The starting design is a 66-residue minibinder whose three helices sit against a NERD domain-containing protein from Bacteria candidate phyla. None of these binders has been made or assayed, so every structure and binding effect is computed.

Target sequence: MTQELLQVSDIKFKFVNVSEVMEAELKKVVDHQIANKGQTILRKIYSKNIDAKVIIDYTIIKNKSGLYEADFIFTYNGERFVVENHKGFKVASDLVTHAFDKWKRKVLGFWGFLSK

Starting binder: SLSEEELEEMLEAVDDFTLSDLRQMRELMIRRMGPGLFRGVRTKDELRRAVKRAIRELYREEEAAQ

Predicted structure:
Amino acid sequence: MTQELLQVSDIKFKFVNVSEVMEAELKKVVDHQIANKGQTILRKIYSKNIDAKVIIDYTIIKNKSGLYEADFIFTYNGERFVVENHKGFKVASDLVTHAFDKWKRKVLGFWGFLSK
Amino acid sequence: SLSEEELEEMLEAVDDFTLSDLRQMRELMIRRMGPGLFRGVRTKDELRRAVKRAIRELYREEEAAQ
Repeated sequence: MTQELLQVSDIKFKFVNVSEVMEAELKKVVDHQIANKGQTILRKIYSKNIDAKVIIDYTIIKNKSGLYEADFIFTYNGERFVVENHKGFKVASDLVTHAFDKWKRKVLGFWGFLSK
Repeated sequence: SLSEEELEEMLEAVDDFTLSDLRQMRELMIRRMGPGLFRGVRTKDELRRAVKRAIRELYREEEAAQ
């Protein structure tokens, strides 16, 4: 029996000054986060609207100091929410883990007020 | 409708919101409930409290409807 995972409608990546190898690694980390922490988040969203259009726009930048920064924006049925931007991380996977923690907190706070 | 657990989860999440998050909450809440709970609100702490009041008001409205 297969386990069915909830999915987002789309993930749009933009990488600036990030190697192709690191891009691939970060996409795998994002997939892992969606499969784990993301399930709690998506369950809340889809319990409100099973047909919700959920988009993640994730811009990841390696800055001049060699640290990773990002913008994580989630869109629910066309309405944009910026997940908090943080200071640069030395370890790129920590950037992703931190973003998903913050995404969860935002969904818990906003979901009662999300439109249908 | 909101459960008591969902209410507590929302209130707990708001404690960690930045000023930017609180302003976004206010925008959503004004669309749904009108601007009244936010009149005279000037500081981040006042805004957080107003957001929490709006969440509790939503809970009461949904409870009364059921």

Binder helix 1 forms salt bridges with target Lys44 and Arg105. Helix 2 lays nonpolar side chains over target Phe81, Phe110 and Phe113, flanked by salt bridges to Lys106 and Glu79. Helix 3 reaches the target loop at Gly112 and Phe113. Each mutant is compared with the parent sequence, meaning the best design so far.

Predicted binding after M25N and T43S is worse than that of the parent sequence. Binder Met25, in helix 2, rests against target Gly109, Phe110 and Phe113, while binder Thr43 sits in a loop without lasting target contact. The mutant has no reliable pose. A polar amide on that nonpolar patch seems the likelier problem, though the mutations are not separated.

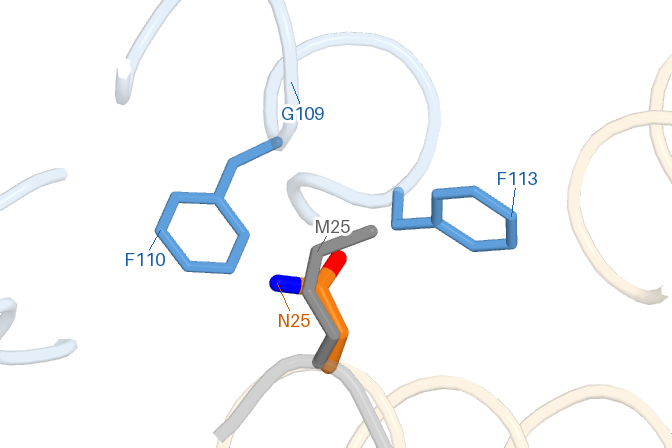
M25N overlaid on the parent pose near target Gly109, Phe110 and Phe113, with the old side chain gray, the new one orange and target residues blue. Dashes in these pictures mark polar contacts in a single prediction; the discussion ignores those that don't recur across predictions.

In the L58A mutant, the modelled interaction with the target is strengthened. Leu58, in binder helix 3, touches target Gly112 and Phe113, and alanine keeps only the Phe113 contact. The smaller side chain may let the target loop settle more comfortably, although the contacts alone do not explain the gain. L58A is carried forward.

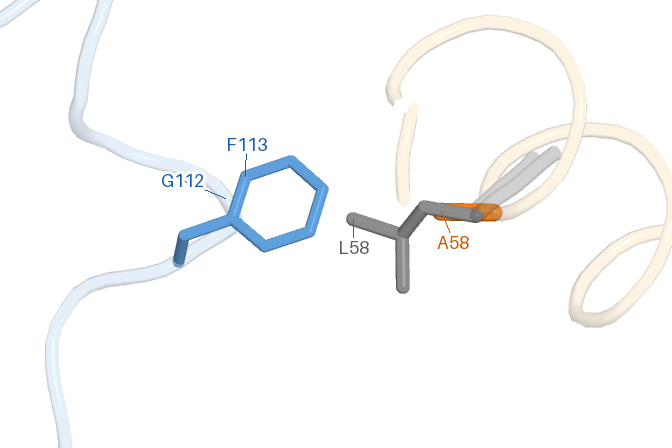
L58A beside target Gly112 and Phe113.

Should the binder carry M25N and M29V, its affinity is predicted to fall sharply. In helix 2 of the parent, Met25 covers target Phe110 and Phe113, and Met29 also meets Phe113. The mutant cannot be placed with confidence. Flexible methionines fit well around aromatic rings, and shortening both while making one polar probably removes much of that cover.

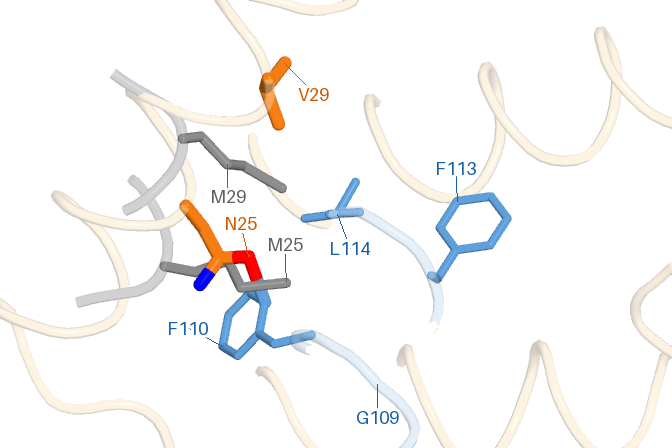
M25N and M29V with target Gly109, Phe110, Phe113 and Leu114.

I'd call L28Y with R32K a predicted loser for binding. In helix 2, binder Leu28 lies on target Phe81 and Phe110, while binder Arg32 hydrogen-bonds to the target's Gly112 backbone and leans on Phe113. No dependable pose emerges for the mutant. Tyrosine may be too bulky for the leucine site, and lysine may not reproduce arginine's reach and flat packing surface.

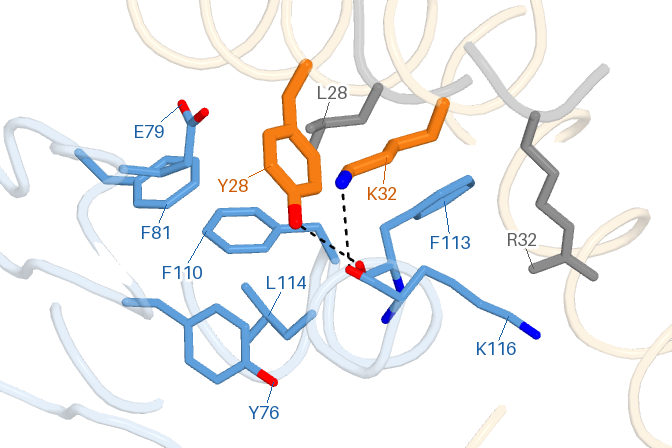
L28Y and R32K among target residues including Glu79, Phe81, Phe110 and Phe113.

Against the target, the mutant with E12Q and Q24Y is predicted to perform far worse than the parent sequence. Binder Glu12, in helix 1, makes a backbone hydrogen bond to target Arg105. Binder Gln24, in helix 2, bonds to the target's Arg80 backbone and fits against Phe81 and Phe110. The new contacts are uncertain, but a backbone bond can survive a side-chain swap, so I suspect mainly the exchange of glutamine's amide for a large ring.

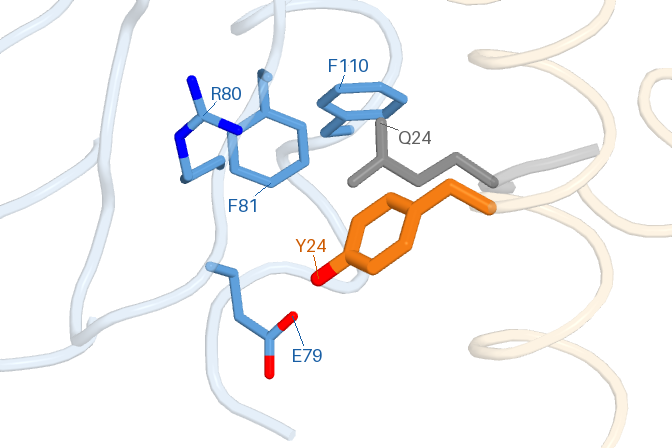
Q24Y with target Glu79, Arg80, Phe81 and Phe110.

If the binder is given D21E and R31L, it is expected to bind much more weakly. The parent has salt bridges at both of these helix 2 positions, from Asp21 to target Lys106 and from Arg31 to target Glu79. The mutant's placement is unresolved. Leucine cannot form a salt bridge, and the longer glutamate may misplace its charge, so either mutation could contribute.

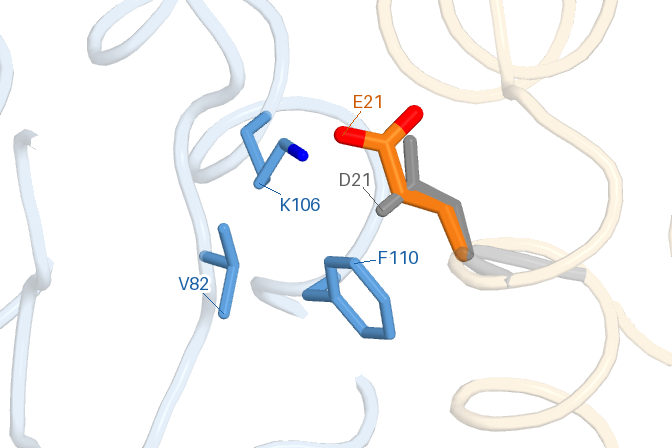
D21E overlaid on the parent pose near target Val82, Lys106 and Phe110.

Computed binding after L28F is far worse than that of the parent sequence. This mutation alone replaces the binder leucine seated on target Phe81 and Phe110, and it leaves no trustworthy pose. Being hydrophobic is evidently not enough here. Together with the earlier tyrosine mutant, it suggests a site shaped for a branched aliphatic side chain, with little room for a ring.

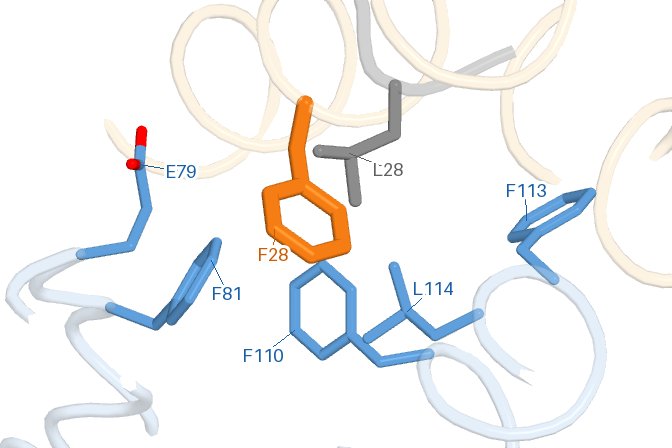
L28F with target Glu79, Phe81, Phe110, Phe113 and Leu114.

In the mutant with F17Y and M25F, the predicted interaction is greatly weakened. Binder Phe17, in the loop after helix 1, lies over target Gly109 and Phe110, and binder Met25 meets target Phe110 and Phe113. Without a credible mutant pose, I can only infer that the added hydroxyl, the rigid ring at position 25, or both disturb a close fit.

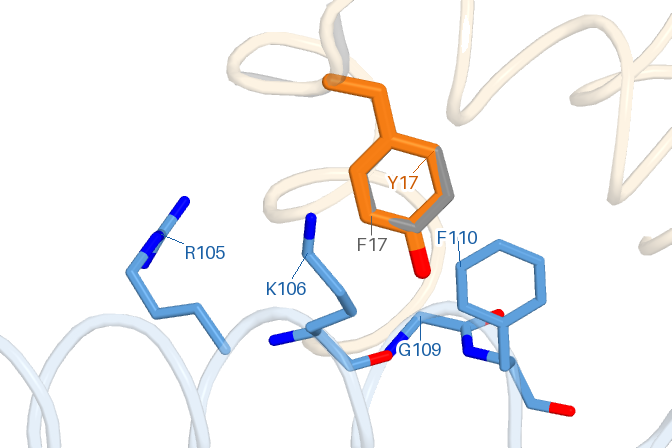
F17Y overlaid on the parent pose near target Arg105, Lys106, Gly109 and Phe110.

Should the binder carry A13Q and F17V, its computed affinity drops steeply. Binder Ala13, in helix 1, sits against target Leu108, next to where binder Phe17 covers target Gly109 and Phe110. How the mutant docks is unclear. Glutamine may crowd the close approach between the helices, while valine is probably too short to replace the ring.

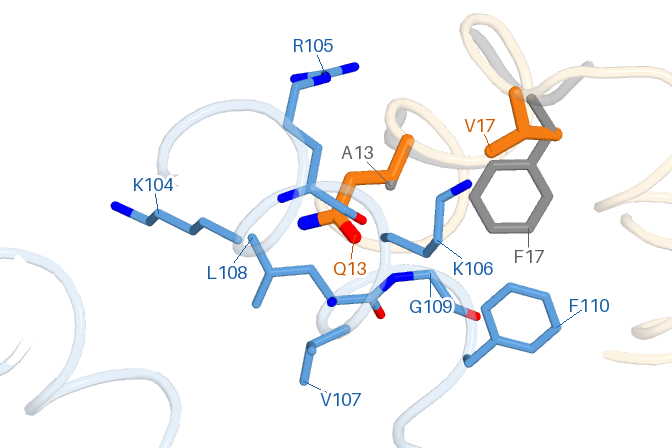
A13Q and F17V overlaid on the parent pose along target Lys104 through Phe110.

I'd call E27R neutral for predicted binding. Binder Glu27, in helix 2, has no persistent target contact, whereas arginine forms a salt bridge with target Glu79, and binder Gln24 gains a hydrogen bond to the same residue. However, binder Arg31 loses its bridge to target Glu79, and binder Glu9 its bridge to target Lys44. The gains and losses may cancel, and the parent stays unchanged.

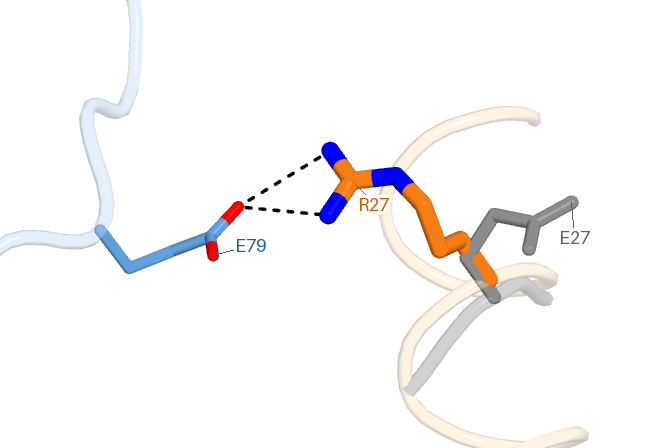
E27R beside target Glu79.

Against the target, the mutant with M29V and I55V performs far better than the parent sequence in the prediction. Binder Met29 in helix 2 and Ile55 in helix 3 both contact target Phe113. Val29 keeps that contact, while Val55 only grazes the ring. Binder Met10 shifts from target Phe113 to Leu108 and Trp111, binder Glu6 leaves Trp111, and binder Glu9 loses its bridge to target Lys44. Smaller side chains may let Phe113 seat better, though neither mutation can be credited alone. The result also points toward M25N as the trouble in the earlier pairing with M29V. Both valines are carried forward.

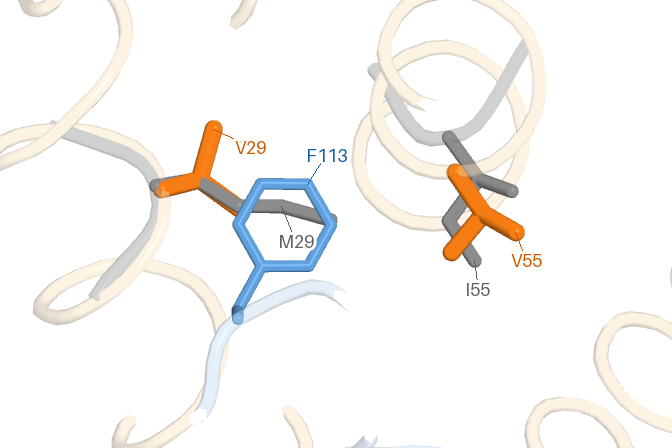
M29V and I55V around target Phe113.

If the binder is given M25E and R31E, it is predicted to bind far worse. Binder Met25 still covers target Phe110 and Phe113, and binder Arg31 pairs with target Glu79. The mutant finds no convincing pose. One glutamate would bury a charge against aromatic rings and the other would face a like charge, so both are plausible causes.

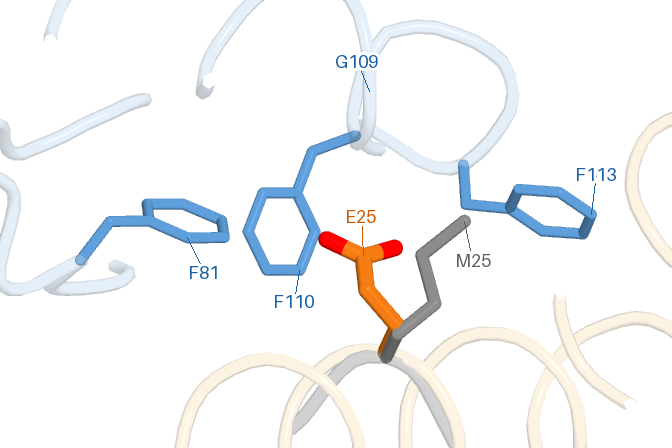
M25E overlaid on the parent pose near target Phe81, Gly109, Phe110 and Phe113.

Modelled binding after E12D and E27R is better than that of the parent sequence. Binder Asp12 keeps the backbone hydrogen bond that Glu12 makes to target Arg105. Binder Arg27 again adds a salt bridge to target Glu79, and binder Gln24 again gains its hydrogen bond there. Since E27R alone is neutral in an earlier parent, the gain could come from Asp12, from arginine in this new background, or from both. Both mutations join the parent sequence.

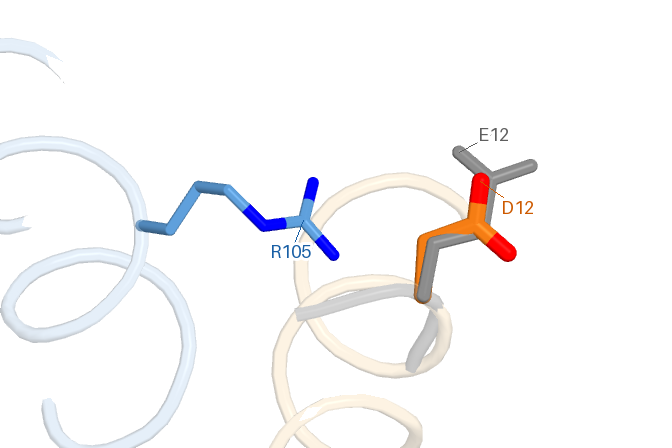
E12D beside target Arg105.

In the V14R mutant, the computed interaction is severely weakened. Binder Val14, in helix 1, only brushes target Gly109, yet arginine leaves the complex without a well-defined pose. So light a contact does not explain the loss. A long, charged side chain may collide with the target helix or upset the binder's own packing.

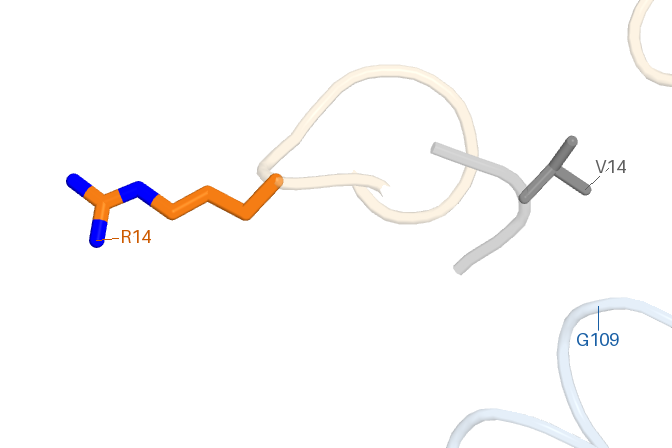
V14R overlaid on the parent pose near target Gly109.

Should the binder carry D16N and R31V, its affinity is expected to fall a long way. Binder Asp16, in helix 1, forms a salt bridge with target Arg105, while binder Arg31 now only skims target Glu79, Phe113 and Ser115. The mutant's contacts cannot be assigned reliably. Removing the aspartate's charge is a likely cost, though valine could also destabilize helix 2 at position 31.

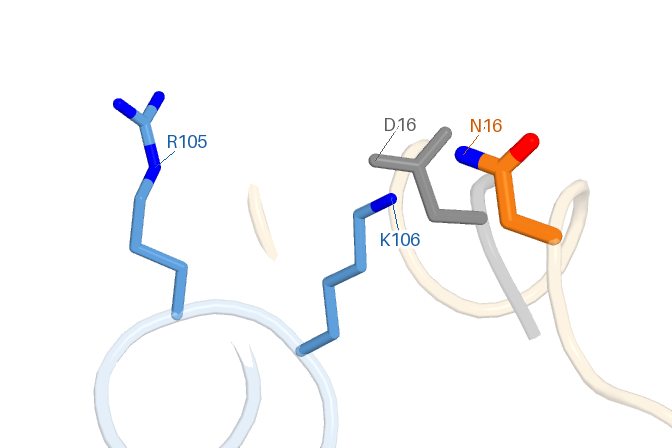
D16N with target Arg105 and Lys106.

I'd call M10W with D16E a loser for modelled binding. In helix 1, binder Met10 rests on target Leu108 and Trp111. Tryptophan instead contacts target Gly109, Gly112 and Phe113, and hydrogen-bonds to the Gly109 backbone. Binder Glu16 lies along target Arg105 and keeps the salt bridge, but binder Glu6 loses its bridge to target Lys44, and binder Asp12 its backbone bond to Arg105. The larger side chains may displace helix 1 enough to outweigh the new contacts.

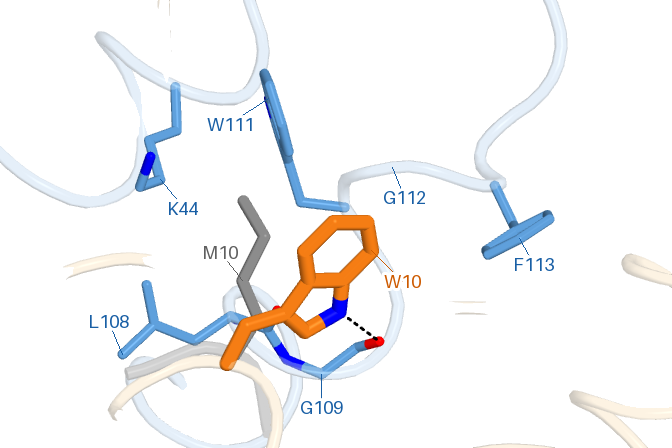
M10W with target Lys44, Leu108, Gly109, Trp111, Gly112 and Phe113.

The best design of the series carries E12D, E27R, M29V, I55V and L58A. It is predicted to bind far better than the start, and its interface is modelled with confidence.

Final binder: SLSEEELEEMLDAVDDFTLSDLRQMRRLVIRRMGPGLFRGVRTKDELRRAVKRAVREAYREEEAAQ

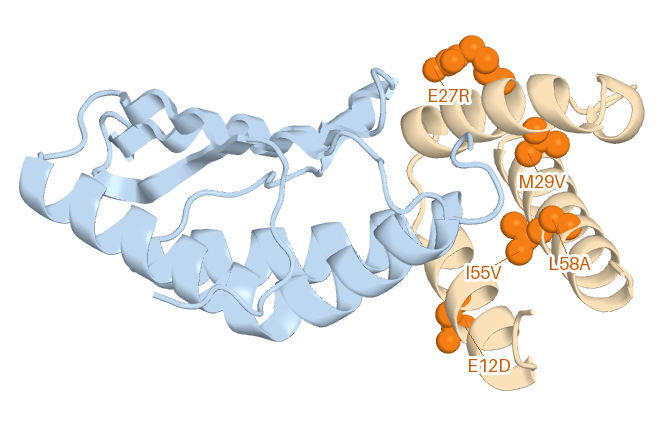
The final complex, with the target pale blue, the binder pale orange and the side chains that differ from the start as orange spheres.

The predictions favor a closely fitted nonpolar surface over target Phe81, Phe110 and Phe113. Binder Phe17, Met25 and Leu28 supply it, with the amide of Gln24 hydrogen-bonding at its edge. Around target Phe113 they favor small side chains, namely binder Ala58 and the pair Val29 and Val55. Binder Met10 and Ala13 cover target Leu108.

Around this patch, the favored design matches charges. Acidic binder residues at positions 6, 16, 21 and 62 meet target Lys44, Arg105, Lys106 and Lys48, respectively. Binder Arg27 meets target Glu79, and binder Arg32 bonds to the target's Gly112 backbone. The clearest things to avoid in the binder are phenylalanine at 28 and arginine at 14. With less certainty, because the mutations come in pairs, the predictions also disfavor polar or charged residues at 25, added bulk at 10, 13, 24 or 25, replacing Phe17, and removing the charge at 16.